User: The target is a GNAT family N-acetyltransferase from Bacteroidales: MTERSKIIRFSACDIERLLFRMSSQFTPPLSQQVDIQGYASKLSEHAEFLIMDAEQVDSLVAFYTNHKEHKAYIPLVWVDGAKRRRGIGVRMLTELHRHIKSEGIETVGLEVHKNNSSAYSLYSRLGYRVVEDRNNKWLMCFDL

The starting binder is a nanobody, numbered sequentially along its chain: EVQLVESGGGLVQAGGSLRLSCVASGITIDDLVMAWYRQPPGNERDWVATIYEDFTQYADSVKGRFTVSRDNAKNTLYLQMNSLEPEDTATYYCWDADNDIWGQGTLVTVSS

Co-folded model of the target and the binder:
Amino acid sequence: MTERSKIIRFSACDIERLLFRMSSQFTPPLSQQVDIQGYASKLSEHAEFLIMDAEQVDSLVAFYTNHKEHKAYIPLVWVDGAKRRRGIGVRMLTELHRHIKSEGIETVGLEVHKNNSSAYSLYSRLGYRVVEDRNNKWLMCFDL
Amino acid sequence: EVQLVESGGGLVQAGGSLRLSCVASGITIDDLVMAWYRQPPGNERDWVATIYEDFTQYADSVKGRFTVSRDNAKNTLYLQMNSLEPEDTATYYCWDADNDIWGQGTLVTVSS
Repeated sequence: MTERSKIIRFSACDIERLLFRMSSQFTPPLSQQVDIQGYASKLSEHAEFLIMDAEQVDSLVAFYTNHKEHKAYIPLVWVDGAKRRRGIGVRMLTELHRHIKSEGIETVGLEVHKNNSSAYSLYSRLGYRVVEDRNNKWLMCFDL
Repeated sequence: EVQLVESGGGLVQAGGSLRLSCVASGITIDDLVMAWYRQPPGNERDWVATIYEDFTQYADSVKGRFTVSRDNAKNTLYLQMNSLEPEDTATYYCWDADNDIWGQGTLVTVSS
């Protein structure tokens, strides 16, 4: 029953394909929030991805680490609605926390839209706290 | 039917210790993400600790005083609470994060 997550990097092309597939599952859609091609290029440069199934990517967490400052940042969390299992977001984030803590990271941050109450609830339940009001988003952080 | 039942709460003096148990039935907890929460009187439910396999995380307010553990043979999650302070007074809940299932809670009251 235990599936092992993997930490990988994706090409800009692969990321763009994933972003288009997930876009309509965000509120608002990702294509209305970001330039998808530009965002994929940005993520491909330095982001790592935690995935639960390398054969069929249907959930992921993208993250950056800054080892000098002992900080991580999560720009993107996605679970495909067609394959959504209730606890998969919690599982992925917990596995990410174990991974980055083992690398000496001390804090992790993310932004969540104020209108996205389900994502806010997920992060709050995992111990993230709001540290900054950023217009239409909250900046939330978790101490590892 | 899946159930989580907390026990071990009660009245304890400041500086004392208490061990909470959460017995699971209808599900095996050994590979689940499990957590403890607490709800102080008149306040929202706050995260306390998480355990996943051998990995544990704690809220800053309880680090060094509380220890989460589990006994897979007894299908039971534990919270060992040491050096208790009045601010630890709350109803404590266990949570199966993978299935989003909560226990009924057990009240801990820490008197000065």

Where do they meet?

Expert: The site spans the target's helical V90 to K101, R125 and L126, the strand residues F142 and D143, and nearby loops. It mixes nonpolar patches with several arginines, and the binder meets it with all three CDRs and some framework. Every structure and outcome here is a prediction, with nothing measured.

User: What does W95→Q do in the binder's CDR3?

Expert: It ranks far lower than the starting design, our baseline. W95 lies against the target's V90 and R125, and with glutamine no reliable binding mode emerges. The broad indole probably provides cover that a slim, polar side chain cannot.

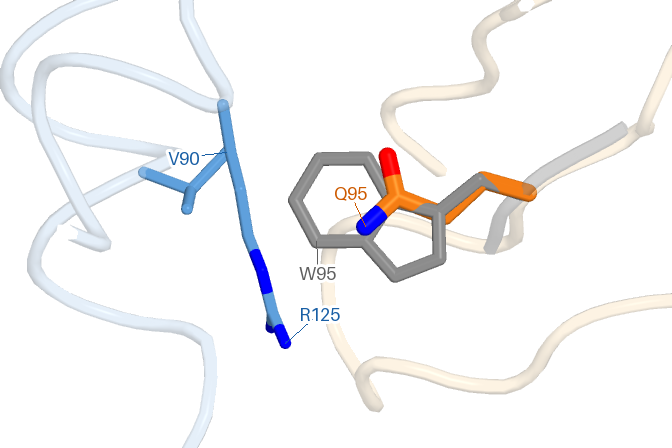
W95→Q overlaid on the earlier pose near V90 and R125, with the old side chain gray, the new one orange and target residues blue. In every panel, a dashed line is a polar contact in that particular model; a bond that most other predictions lack is treated as absent in the text.

User: And A97→S, in the same loop?

Expert: This variant ranks higher and becomes the baseline. Serine touches the target's V90 just as alanine does. It adds a hydroxyl with little bulk, but the contacts don't explain the gain.

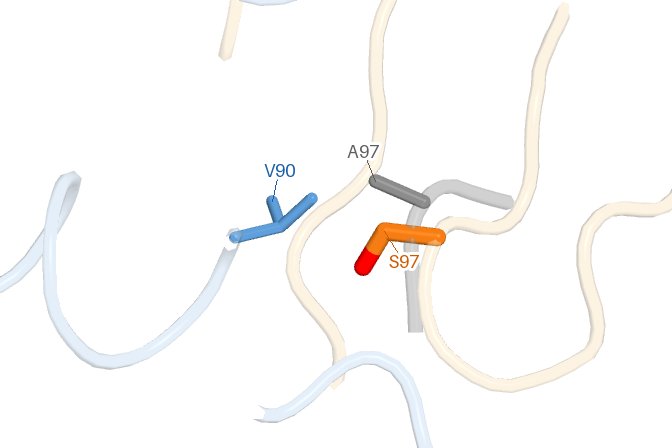
A97→S beside the target's V90.

User: What about F55→P in CDR2?

Expert: Far lower. F55 rests against the target's T94, H97, R98 and K101, and the proline variant has no convincing placement. Proline removes the aromatic ring and may also distort the loop.

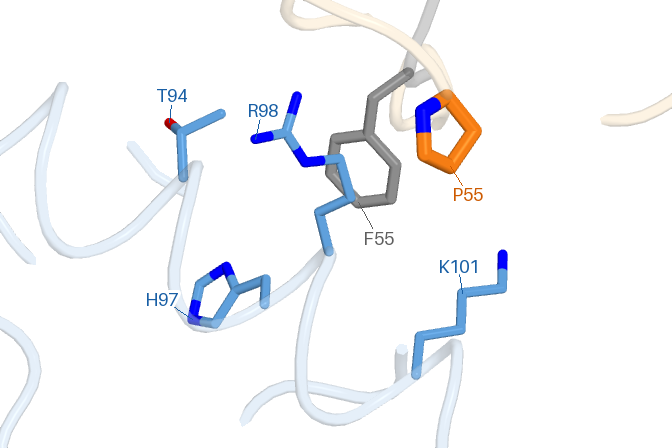
F55→P with the target's T94, H97, R98 and K101.

User: How does V33→K fare in CDR1?

Expert: It ranks far lower, and the complex becomes uncertain. V33 nestles against the target's V90, R91 and T94, where a long, positive side chain probably meets both crowding and repulsion.

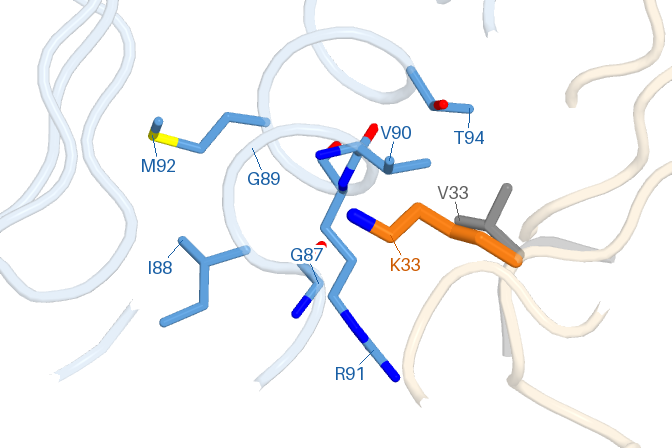
V33→K overlaid on the earlier pose, near the target's V90, R91 and T94.

User: What happens with Y52→L + F55→L in CDR2?

Expert: The pair ranks far lower. L52 still touches the target's T94, E95 and R98 but cannot make tyrosine's hydrogen bond to E95, and L55 reaches only R98. The binder's V33 also loses V90, while its W102 gains R125. Reduced coverage of the helix is a likely cause, though neither change is isolated.

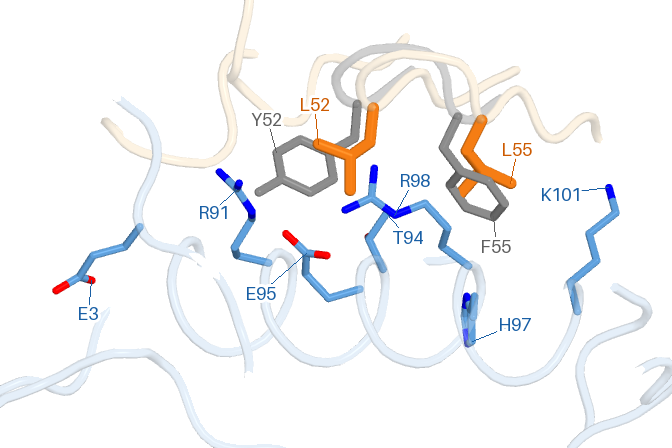
Y52→L + F55→L with target residues including T94, E95, H97, R98 and K101.

User: And Q57→L + N99→D?

Expert: Together they rank higher, and both carry forward. In CDR2, Q57 touches the target's F142, whereas leucine also reaches L144, a nonpolar match. In CDR3, N99 has no stable partner, whereas aspartate forms a salt bridge with the target's R86. The binder's W47 loses L126. Either change could account for the gain.

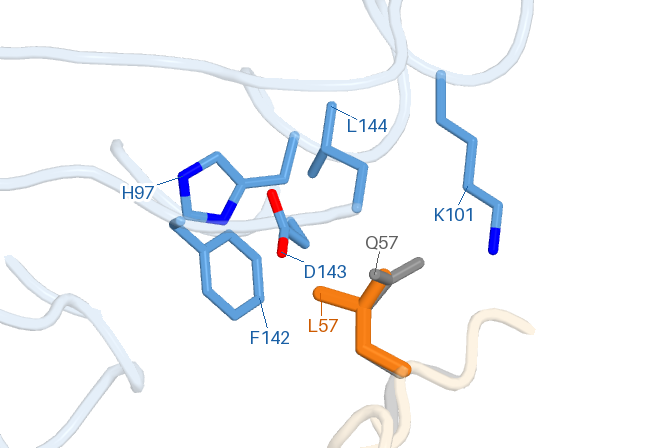
Q57→L near the target's F142, D143 and L144.

User: What does L32→R do in CDR1?

Expert: It ranks higher, giving a new baseline. Leucine and arginine both merely graze the target's R91, so the contacts leave this result unexplained.

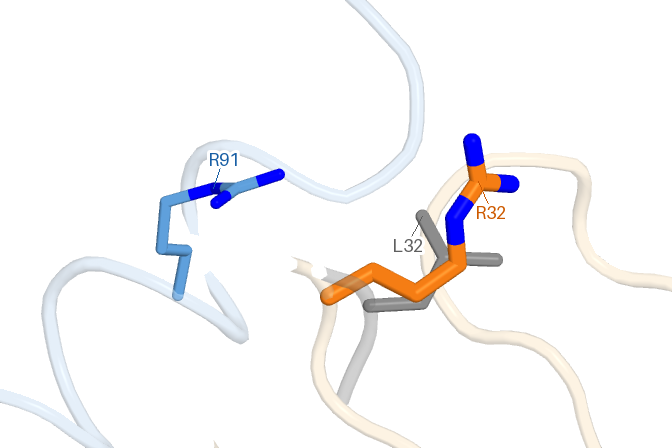
L32→R beside the target's R91.

User: How about F55→M?

Expert: That variant ranks far lower. Methionine keeps the target's R98 but loses T94, H97 and K101. The binder's T56 and L57 pick up K101, yet its Y52 loses R98, its K63 loses a hydrogen bond to the L144 backbone, and its E53 approaches the like-charged E95. A flexible chain seems a poor substitute for the flat ring.

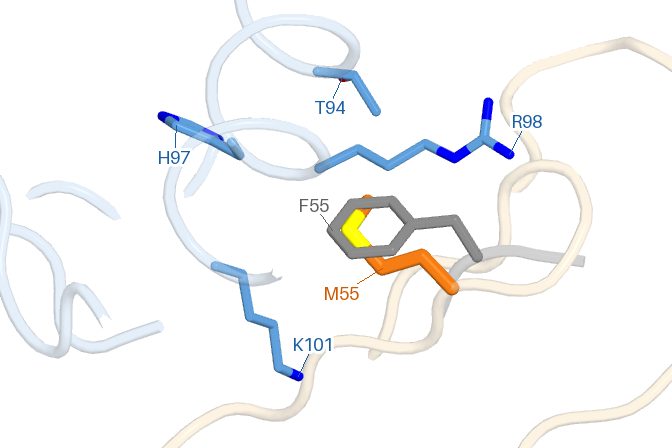
F55→M with the target's T94, H97, R98 and K101.

User: And S97→K?

Expert: The ranking falls far below the baseline, with no dependable pose. Serine sits against the target's V90, and lysine probably brings too much length and a positive charge close to R91.

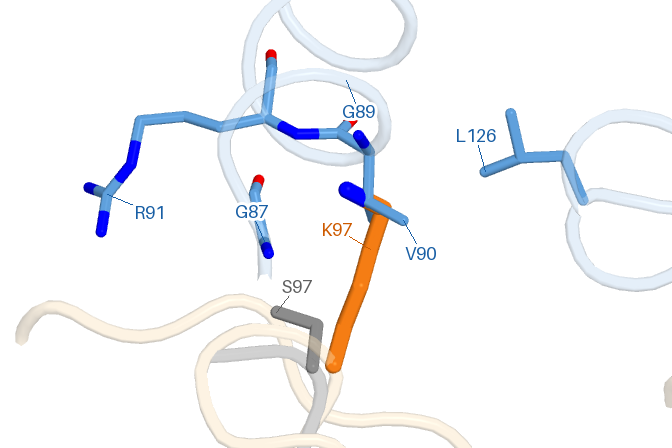
S97→K overlaid on the earlier pose, near the target's G87, V90 and R91.

User: What comes of V33→E + D99→N?

Expert: This pair ranks far lower and cannot be placed with confidence. V33 contacts the target's V90 and T94, while D99 no longer has a steady partner in the baseline. That points toward a charge intruding on valine's snug spot, although the changes aren't separated.

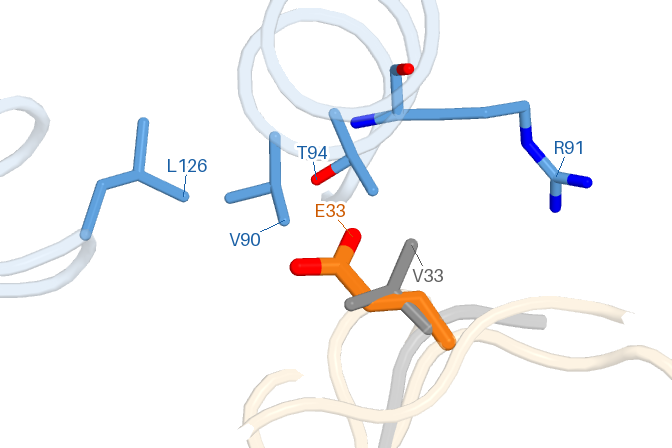
V33→E overlaid on the earlier pose, near the target's V90, R91 and T94.

User: What about V33→M?

Expert: It also ranks far lower, leaving the pose unresolved. Methionine is nonpolar, so charge alone cannot explain this position. Every replacement tried is longer than valine, suggesting limited room beside the target's V90 and T94.

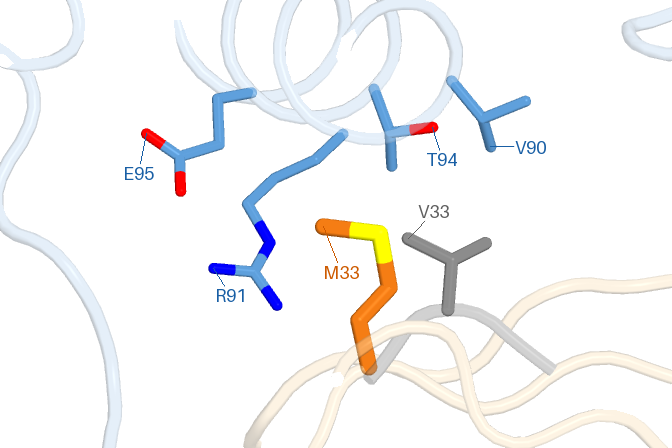
V33→M with the target's V90, R91, T94 and E95.

User: How does L57→S + S97→N compare?

Expert: It ranks lower. S57 gives up the target's L144 and only brushes F142, while N97 keeps V90 and adds a hydrogen bond to the G87 backbone. The binder's D31 and D98 lose their bonds to R91, and its K63 loses L144. New links from its V33 and Y52 to R91, and D54 to R98, apparently don't compensate.

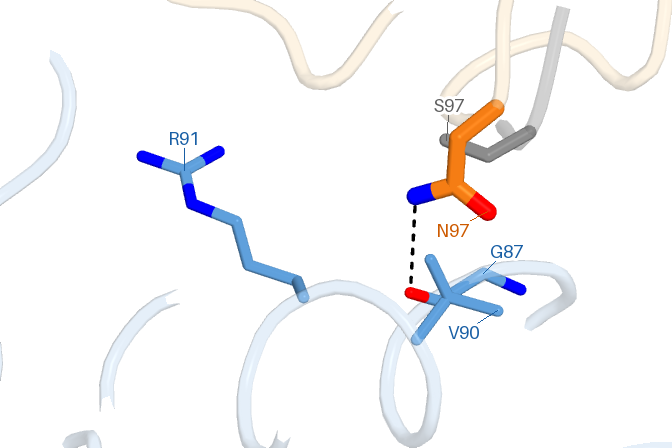
S97→N with the target's G87, V90 and R91.

User: And L57→V + S97→P?

Expert: Far lower than the baseline. The shorter V57 keeps the target's F142 but misses L144. P97 still touches V90, though the binder's V33 shifts from V90 to R91. Lost reach or a constrained CDR3 backbone could be responsible.

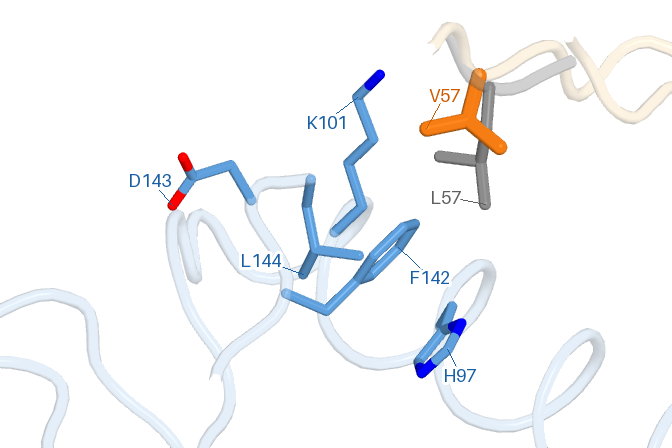
L57→V near the target's F142, D143 and L144.

User: What does D98→L do in CDR3?

Expert: It ranks lower. Aspartate forms a salt bridge with the target's R91, while leucine only skims R86 and G87. The binder's D31 also loses its backbone hydrogen bond to R91, although Y52 gains a bond to that arginine. A negative charge seems to suit this spot.

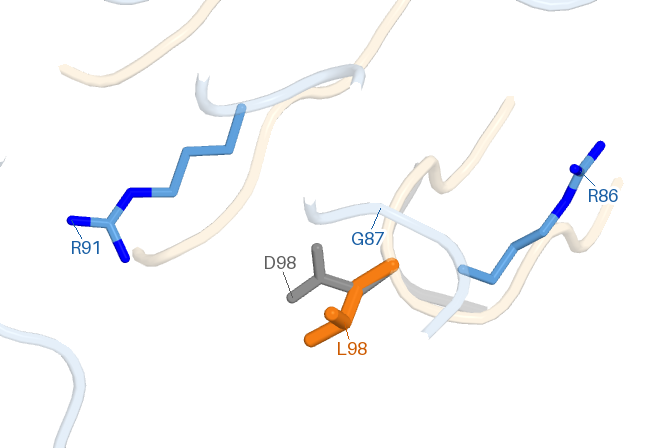
D98→L with the target's R86, G87 and R91.

User: What about R32→I + L57→Q?

Expert: The combination ranks lower. I32 loses arginine's faint contact with the target's R91, and Q57 keeps F142 without L144. Hydrogen bonds from the binder's D31 to R91 and K63 to L144 also disappear. This fits a preference for leucine at 57 without isolating it.

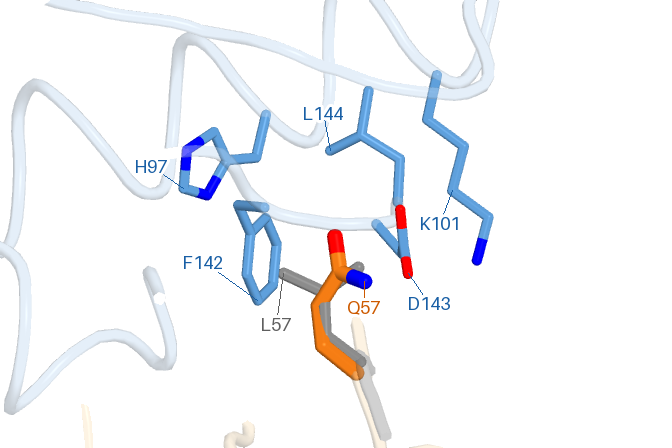
L57→Q near the target's F142, D143 and L144.

User: And F55→M + S97→T?

Expert: This variant ranks far lower, with no trustworthy pose. It replaces the ring against the target's T94, H97, R98 and K101 and adds a methyl beside V90. F55→M alone already ranks far lower, so threonine's effect is unknown.

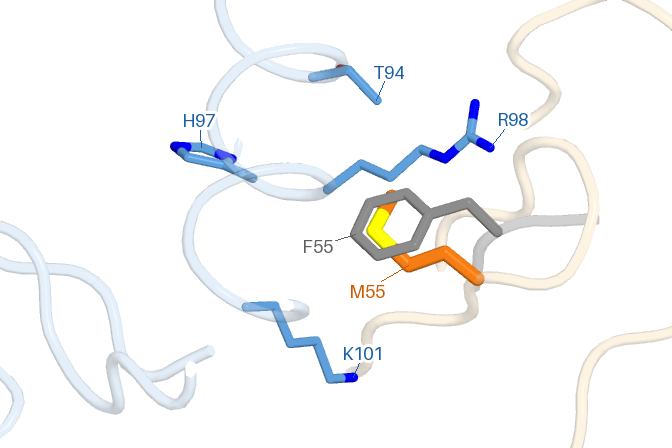
F55→M with the target's T94, H97, R98 and K101.

User: Which design comes out best?

Expert: The one carrying L32→R + Q57→L + A97→S + N99→D, which ranks far higher than the start and has a confidently predicted interface.

Its sequence is: EVQLVESGGGLVQAGGSLRLSCVASGITIDDRVMAWYRQPPGNERDWVATIYEDFTLYADSVKGRFTVSRDNAKNTLYLQMNSLEPEDTATYYCWDSDDDIWGQGTLVTVSS

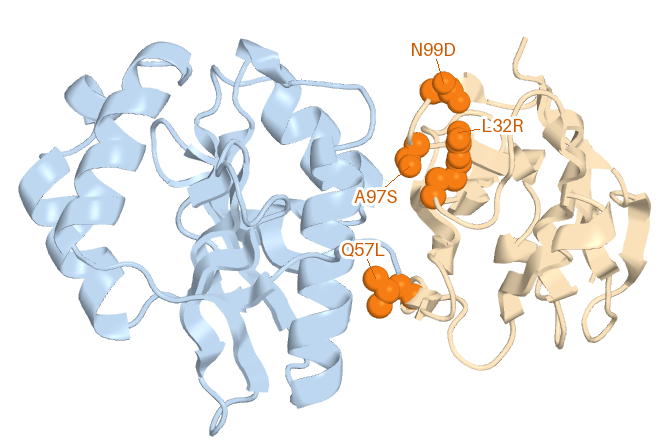
The final complex, with the target pale blue, the binder pale orange and side chains that differ from the start as orange spheres.

User: What does this target want from a binder?

Expert: The predictions favor aromatic cover for its helices: the binder's W95 against V90 and R125, and F55 against T94, H97, R98 and K101. Y52 adds a hydrogen bond to E95, though it is only changed alongside F55. Beside the target's V90, they favor compact side chains, valine at binder position 33 and serine at 97. Leucine at 57 appears to suit the target's F142 and L144, on evidence from paired changes.

Acidic binder residues meet the target's arginines: D98 with R91, E53 with R98 and D100 with R125, of which only D98 is tested. R32 is favored for unclear reasons, and D99 has no demonstrated benefit of its own. For predicted binding, avoid removing the rings at 55 or 95, lengthening 33, putting lysine at 97 or losing the charge at 98.